Designing a nanobody against a DUF3168 domain-containing protein

The target was a DUF3168 domain-containing protein: MSSSPDIIKDASDALKPISDRKIIVMQGWYDKNIHDKHVTLWDLGENDENYSDDDAEGVTLSVQVTIFSESDEVELAREIKSLMKANDFSFDGRNGDDSKPEDGIYMKAQRFSKFYETEE

The starting nanobody, numbered sequentially like the target, was: EVQLVESGGGLVQPGGSLTLSCAASGSTSSIKSWAWYRQAPGKKRELVAGIDNGGFLQYMDSVKGRFTISRDNAKNSVYLQMNSLRAEDTAVYYCAAMDFSRLGKLYWGQGTLVTVSS

Computed backbone of the complex, before any changes:
């Protein structure tokens, strides 16, 4: 485990400026009972969308970074994208309209991927 | 598209047990993370339990040791075993699933009512 890719750890490290501001960055589902705002990390595993032989030298792993908040966190989402890209993640997109959540909670999901070179 | 259907809710006495089930249908091969949420009257929807792709488990503090989330990938289903039920567990319980083949699509079921009353 310690010698294999850990996209959750890498994403957490990339988002350290956010967690240093006491915004919760955690793996898993939103838990409103802990805090009003969460940046959640979702391990998506290996991405099968790249069927090129070029991927034989490594693996592309994907992570979803989702903000759950009572506020529409447009600026936080932009900061997350910038931090992830600065740490060698590729931006793969974000979810659609989240302006009217069912339970008063906005959800902004963004997806990122990172290539990990295969060890022999 | 994914459709989630909950079942197993009902009326139970304090101290009793229920098992909730949620089955996914449609394009389910990319669903790898599941959760149970609940909403009591006049309250906000809250996380009860979750299980993600890597086997990471979450439970709200008040249900730890009483509730167990589990999944059956062959049946595209998630379960919530609820033991030692209390009046404060009364709520509509919702299944949630994350579709990892799309840009952050979150699916919700319609809910199943659990009433804990003597």
């Amino acid at each position: 485990m310690s010698s294999s890719p850990d996209i959750i750890k890498d994403a957490s490290d990339a988002l350290k400026p956010i967690s240093d501001r006491k915004i919760i960055v955690m793996q898993g589902w939103y838990d409103k009972n802990i805090h009003d705002k969460h940046v959640t990390l979702w391990d998506l595993g290996e991405n099968d969308e790249n069927y090129s032989d070029d991927d034989a030298e490594g693996v592309t792993l994907s992570v979803q970074v989702t903000i759950f908040s009572e506020s529409d966190e447009v600026e936080l989402a932009r900061e997350i994208k910038s931090l992830m890209k600065a740490n060698d993640f590729s931006f793969d997109g974000r979810n659609g309209d989240d302006s009217k959540p069912e339970d008063g909670i906005y959800m902004k999901a963004q997806r990122f991927s990172k290539f990990y070179e295969t060890e022999e | 598209e994914v459709q989630l259907v909950e079942s197993g809710g009902g009326l139970v006495q304090p101290g009793g047990s229920l098992t909730l089930s949620c089955a996914a249908s449609g394009s389910t091969s990319s669903i790898k993370s599941w959760a149970w949420y609940r909403q009591a009257p006049g309250k906000k929807r809250e996380l009860v339990a979750g299980i993600d792709n890597g086997g990471f488990l979450q439970y709200m503090d008040s249900v730890k040791g009483r509730f167990t989330i589990s999944r059956d990938n062959a049946k595209n289903s998630v379960y919530l075993q609820m033991n030692s039920l209390r009046a404060e567990d009364t709520a509509v319980y919702y299944c949630a699933a994350m579709d990892f083949s799309r840009l952050g699509k979150l699916y919700w079921g319609q809910g199943t009512l659990v009433t804990v009353s003597s």

All structures and binding effects described here were predicted by computation, and none was measured.

Step 1 made the substitution L106I in the binder's CDR3, and the modelled interface improved. Leucine had rested against the target's W29 and M107. Isoleucine kept both contacts and also reached target F68. The two side chains are equal in size but branch at different carbons, so the gain probably came from a closer fit to this hydrophobic patch. L106I was carried forward.

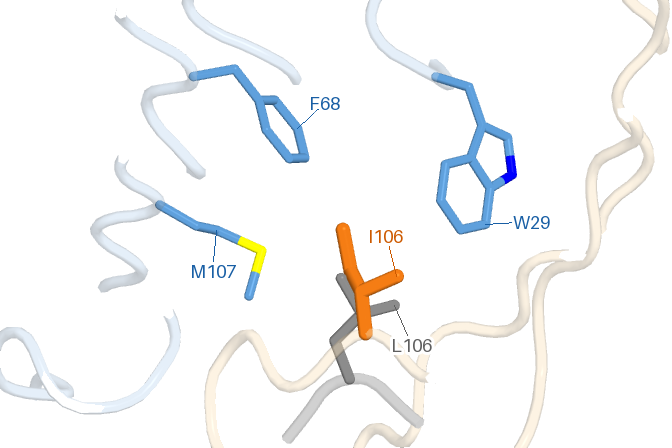
L106I beside target W29, F68 and M107, with the old side chain in gray, the new one in orange and target residues in blue. Each close-up shows one of several predicted models, with close polar atoms joined by dashes; the text counts only contacts that most of the models share.

Step 2 combined A35D in CDR1 with F100L in CDR3, and the predicted effect of A35D+F100L was strongly negative. Binder A35 had lain against target W29, while binder F100 covered target W42 and L44 and made a backbone hydrogen bond to target R111. The variant could not be placed reliably. Burying a charged aspartate against tryptophan may have been costly, as may removing the phenyl ring.

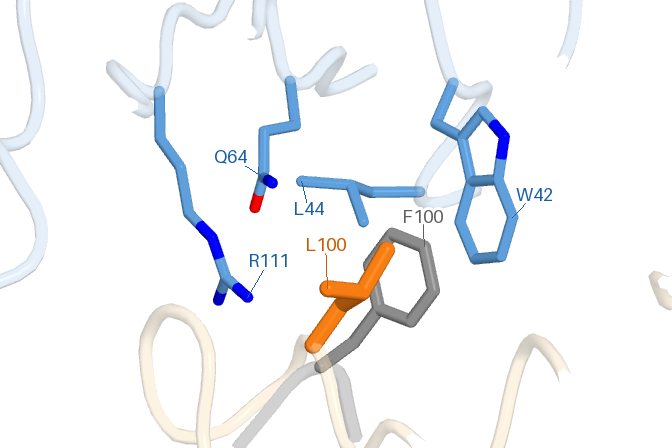
F100L with target W42, L44, Q64 and R111.

With S33I+I106S in step 3, the modelled interface deteriorated sharply. Binder S33, in CDR1, had hydrogen-bonded to target W29 and nestled against both it and W42. Isoleucine has no hydroxyl for that bond, and serine at binder position 106 offers little to a hydrophobic patch. Either could have mattered, but there was no dependable pose to inspect.

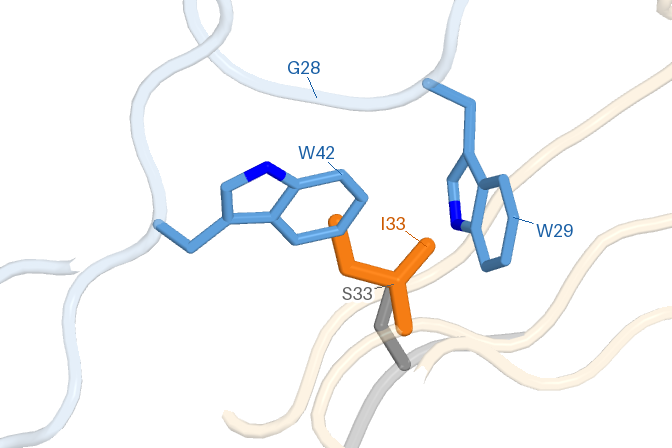
S33I laid onto the earlier design's pose, with target G28, W29 and W42.

Step 4 tried A96I+D99L in CDR3, with a large negative predicted effect. Binder A96 had touched target W29, whereas binder D99 only grazed target R111. The variant's position on the target was uncertain. Isoleucine may have crowded the tryptophan, or replacing the charged aspartate may have altered the loop.

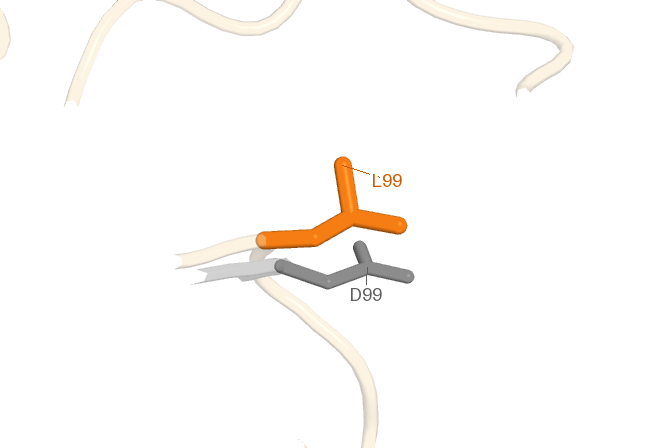
D99L laid onto the earlier design's pose, with no target residue near enough to draw.

S33G+F100T followed in step 5, and the modelled interface deteriorated greatly. Glycine removed the hydroxyl that had bonded to target W29, and threonine replaced the broad ring over target W42 and L44 with a short, partly polar group. No trustworthy pose emerged, so poorer contact with the two tryptophans was only a plausible explanation.

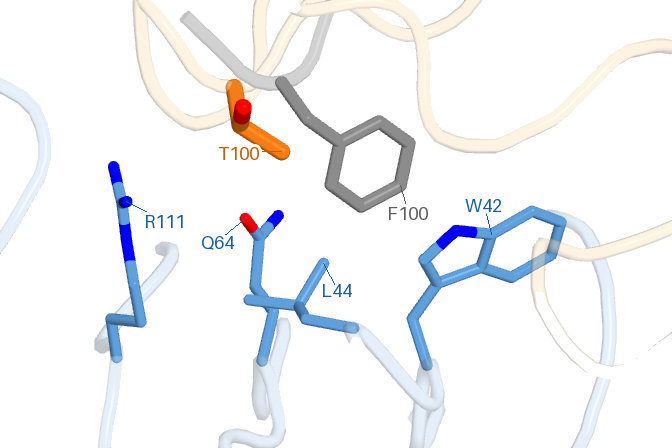
F100T among target W42, L44, Q64 and R111.

In step 6, S33G+F56Y had a strongly negative predicted effect. Binder F56, in CDR2, had leaned on target Q27, and tyrosine added a hydroxyl to that ring. The complex could not be modelled with confidence. Sharing S33G with the previous step cast suspicion on the loss of the serine, though neither step isolated it.

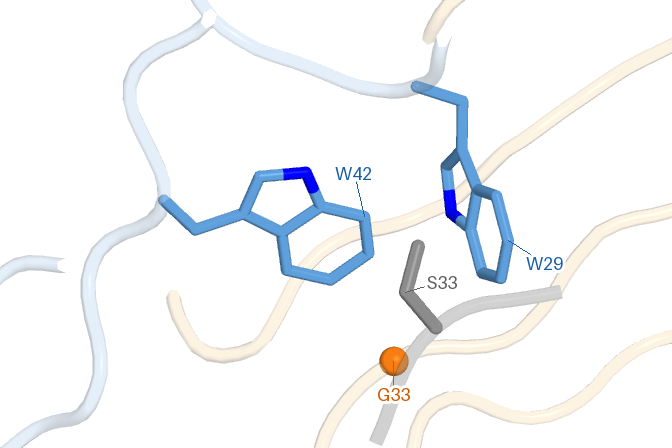
S33G next to target W29 and W42.

Step 7 introduced S30G+K105R, and the predicted effect was positive. Binder position 30, in CDR1, had no consistent target contact before or after. In CDR3, lysine had brushed target M107, and arginine also brushed target E102, whose charge complements its own. In the framework, binder K44 gained contact with target N33 as binder E46 lost its hydrogen bond to that residue. These small shifts did not clearly explain the gain. Both substitutions joined L106I in the best design so far.

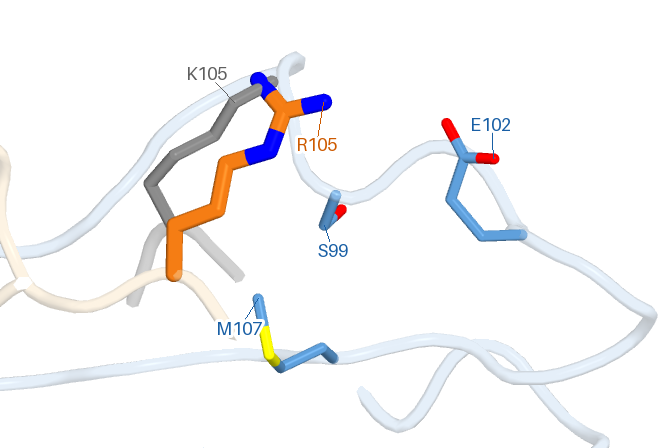
K105R with target S99, E102 and M107.

Step 8 tested I106S alone, and the modelled interface deteriorated severely. Isoleucine had sat against target W29, F68 and M107, and the serine variant had no reliable placement. A small polar side chain was probably a poor partner for two aromatic rings and a methionine. This substitution could therefore have been enough to account for step 3.

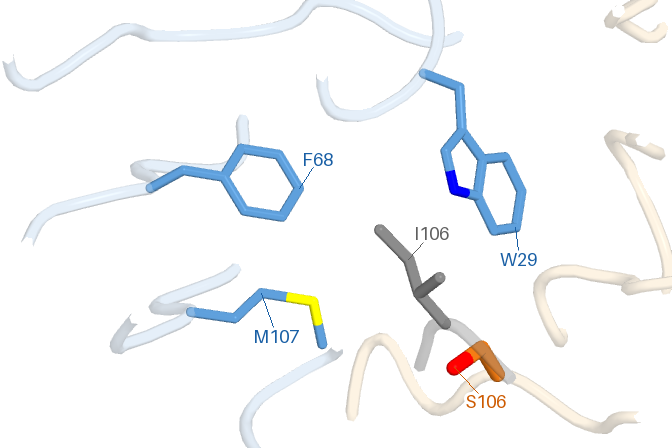
I106S beside target W29, F68 and M107.

The predicted effect of A96V, in step 9, was negative. Like alanine, valine at the base of CDR3 touched target W29, so its two extra methyl groups brought no new partner. Together with the isoleucine in step 4, this suggested that there was little room for a branched side chain beside the tryptophan.

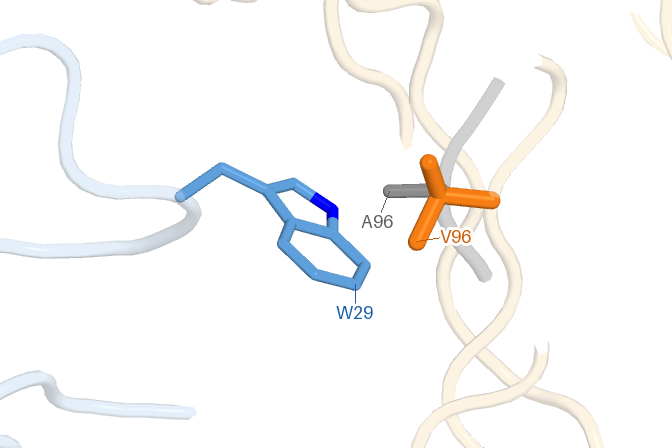
A96V and target W29.

Step 10 changed CDR2 with N53G+F56K, and the modelled interface deteriorated substantially. Binder position 53 made no lasting target contact in either form. Lysine at 56 still lay against target Q27 and added a hydrogen bond to it. Elsewhere, binder K44 gained a salt bridge to target E70, and binder F100 lost contact with target Q64. The new polar contacts may have been poor compensation for a flat, rigid ring, or glycine may have loosened the loop.

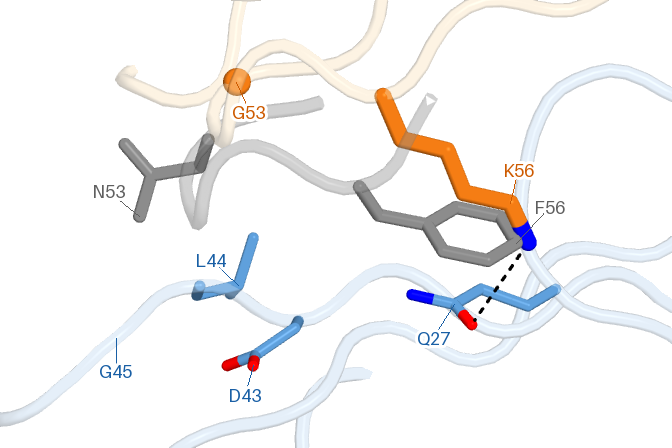
N53G+F56K with target Q27, D43, L44 and G45.

For M98V+S101T in step 11, the predicted effect was strongly negative. In CDR3, valine retained methionine's contacts with target W29 and W42, and threonine, like serine, only skimmed target R111. Binder F100, however, lost its contact with target Q64. Both new residues branch close to the backbone and might have shifted the loop, while flexible methionine may also have fitted the tryptophans better.

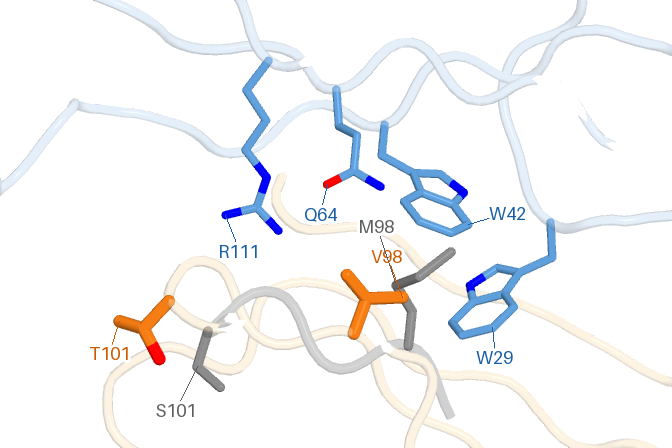
M98V+S101T with target W29, W42, Q64 and R111.

Step 12 brought G104S+R105H into CDR3, and the modelled interface improved. Glycine had made only glancing contact with target Q64, M107 and R111. Serine hydrogen-bonded to target Q64 and R111, formed a backbone-to-backbone bond with target N95, and made a further backbone hydrogen bond to target S99. Histidine stayed peripheral, lightly touching target S99 and M107. Some packing disappeared, between binder K44, L47 and L103 and target N33, Y30 and R94, respectively.

A small hydroxyl suits the polar ends of glutamine and arginine, so the serine was the likelier source of the gain, although it was not tested alone. Both substitutions were carried forward.

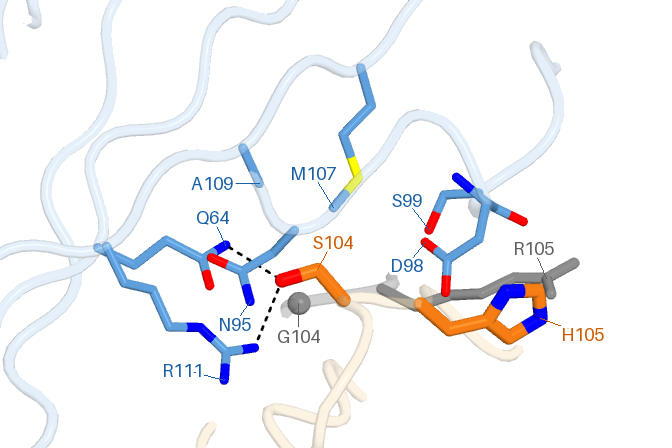
G104S+R105H with target Q64, N95, D98, S99, M107, A109 and R111.

Step 13 made the single substitution S33F, whose predicted effect was strongly negative. Serine had fitted against target W29 and W42 while hydrogen-bonding to the former. With phenylalanine, no convincing pose was found. Its ring could not supply that bond and was probably too large for the space, despite the aromatic neighbours.

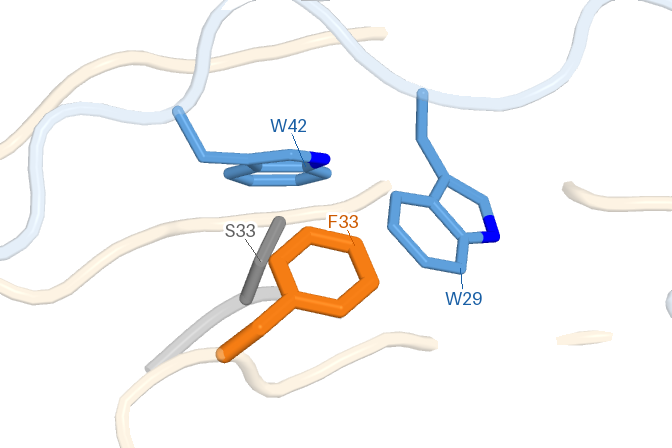
S33F beside target W29 and W42.

After A97W in step 14, the modelled interface deteriorated sharply. This CDR3 position had only marginal contact with target W29 as either residue, and binder D52 gained contact with target W42. The contacts did not explain the loss, though so large a side chain may have disturbed the nanobody's own packing.

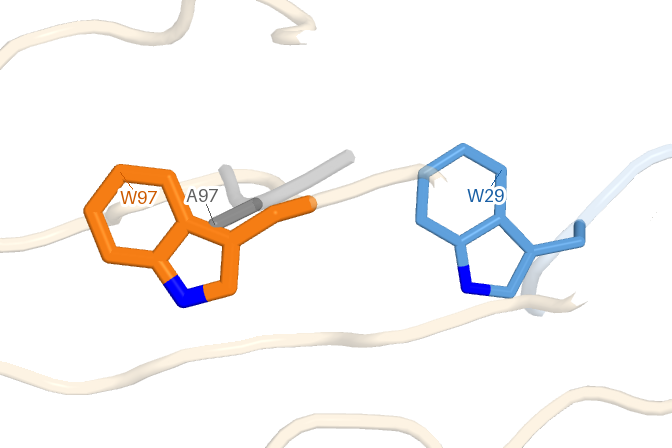
A97W and target W29.

Step 15 tried S33D+S104G, with a large negative predicted effect. Aspartate stayed against target W29 and W42 but lacked serine's hydrogen bond to W29. Returning binder position 104 to glycine gave up the bonds to target Q64, N95, S99 and R111. Binder K44 gained a salt bridge to target E70 and binder L103 gained contact with target R111, apparently too little to make up the difference.

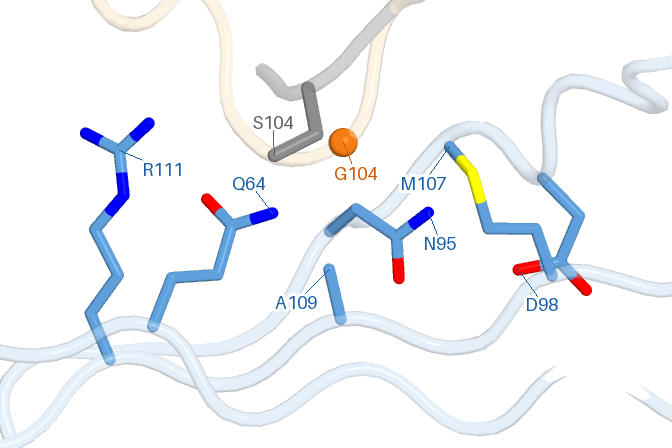
S104G with target Q64, N95, D98, M107, A109 and R111.

In step 16, F56L made the modelled interface deteriorate greatly. Leucine still rested on target Q27, so no lost partner accounted for the result. A flat aromatic face may lie along glutamine better than a branched aliphatic group does. Because this substitution came alone, it showed that the predictions were sensitive to this CDR2 position itself.

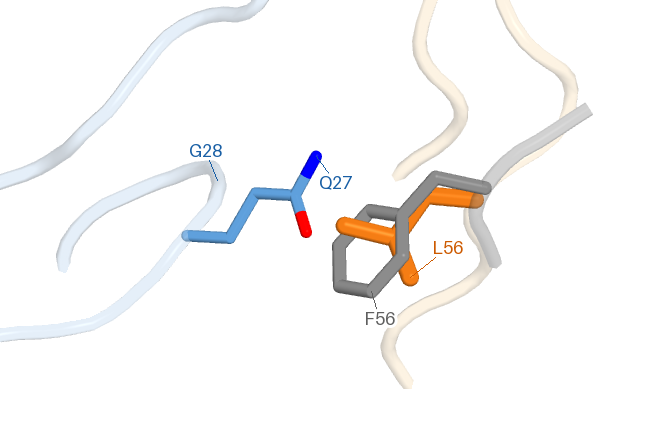
F56L next to target Q27 and G28.

The predicted effect of S33A+S104G in step 17 was strongly negative. Alanine preserved the contacts with target W29 and W42 without the hydrogen bond, and glycine merely grazed target Q64 and M107. Unlike step 15, this pair added no charge or bulk, which pointed to the missing hydrogen bonds without revealing which serine mattered more.

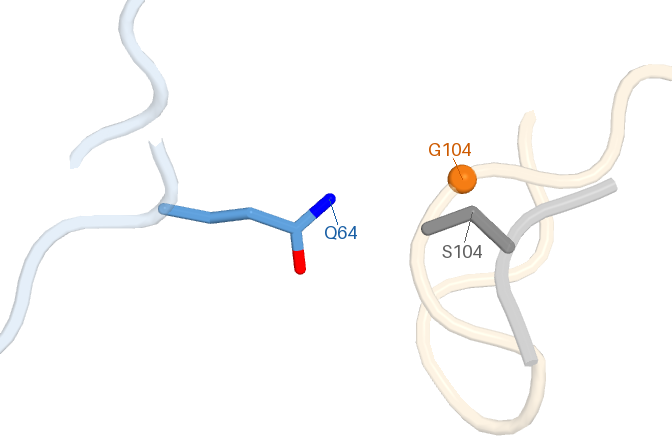
S104G and target Q64, with the old binder laid onto the new pose.

Step 18 replaced two aromatic residues through F56S+F100L, and the modelled interface deteriorated severely. Serine no longer held target Q27. Leucine kept the contacts with target W42 and L44 and the backbone bond to target R111, but did not reach target Q64. Binder Q58 lost contact with target G28, while binder Y37 and R45 picked up target I34, the latter with a backbone hydrogen bond. The nanobody may have settled differently with less surface to rest on.

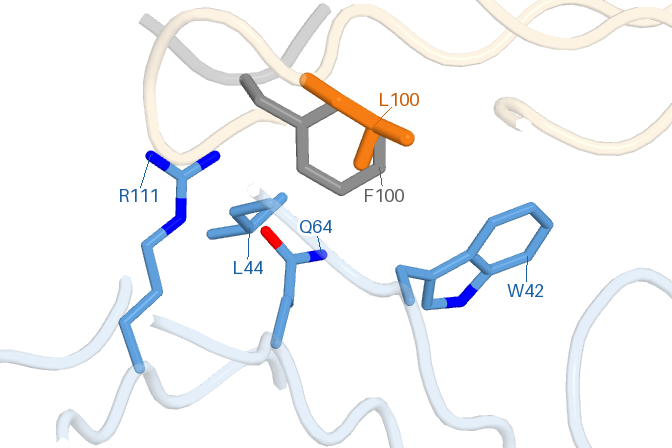
F100L with target W42, L44, Q64 and R111.

Step 19 exchanged two CDR1 side chains with S33A+A35S, and the predicted effect was strongly negative. The pair removed the hydroxyl that had bonded to target W29 and added one where alanine had met the same tryptophan. No reliable pose was obtained, but the result suggested that the placement of polar groups mattered even among very small residues.

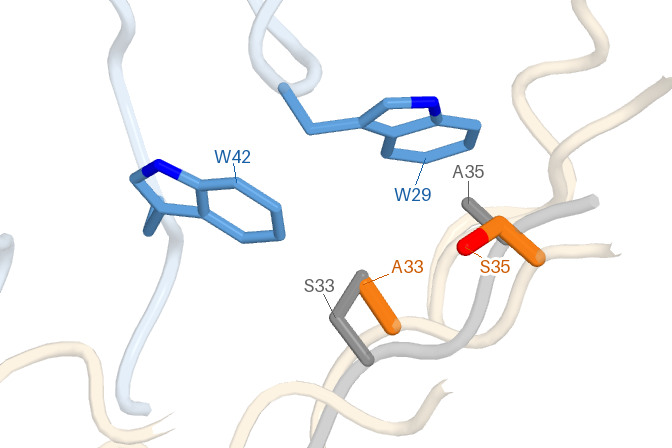
S33A+A35S beside target W29 and W42.

The best design overall came from step 12 and carried S30G+G104S+K105H+L106I relative to the start. Its modelled interface was greatly improved over the starting one and was predicted with confidence.

Its sequence was: EVQLVESGGGLVQPGGSLTLSCAASGSTSGIKSWAWYRQAPGKKRELVAGIDNGGFLQYMDSVKGRFTISRDNAKNSVYLQMNSLRAEDTAVYYCAAMDFSRLSHIYWGQGTLVTVSS

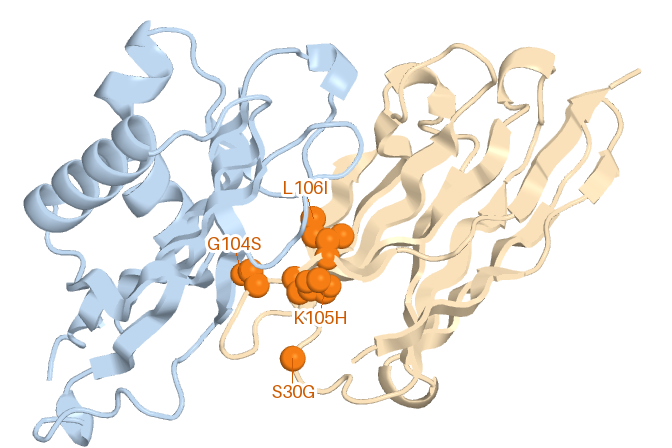
The whole final complex, with the target in pale blue, the binder in pale orange and side chains that differ from the start as orange spheres.

Against this target, the predictions favored a binder that surrounded the target's loop residue W29. Binder S33, A35, Y37, L47, Q58, A96, M98 and I106 all lay against it, with hydrogen bonds from binder S33, Q58 and the backbone of W34. The preferred arrangement had a small hydroxyl at binder position 33, alanines at 35 and 96, a flexible methionine at 98 and a hydrophobic residue at 106, where isoleucine did better than leucine. Single substitutions supported the choices at 33, 96 and 106. The evidence at 35 and 98 came only from pairs, and the framework contacts were never varied.

Beyond that tryptophan, the predictions favored phenylalanine at binder position 56 against target Q27, another at 100 across target W42, L44 and Q64, and serine at 104 bonding to target Q64, N95, S99 and R111. The last two preferences also rested on paired substitutions.

The changes to avoid, by these predictions, were added bulk at binder positions 33, 96 and 97, a small polar residue at 106, and replacement of either interface phenylalanine or of the serines at 33 and 104. A new hydrogen bond or salt bridge elsewhere did not rescue designs that gave up these features.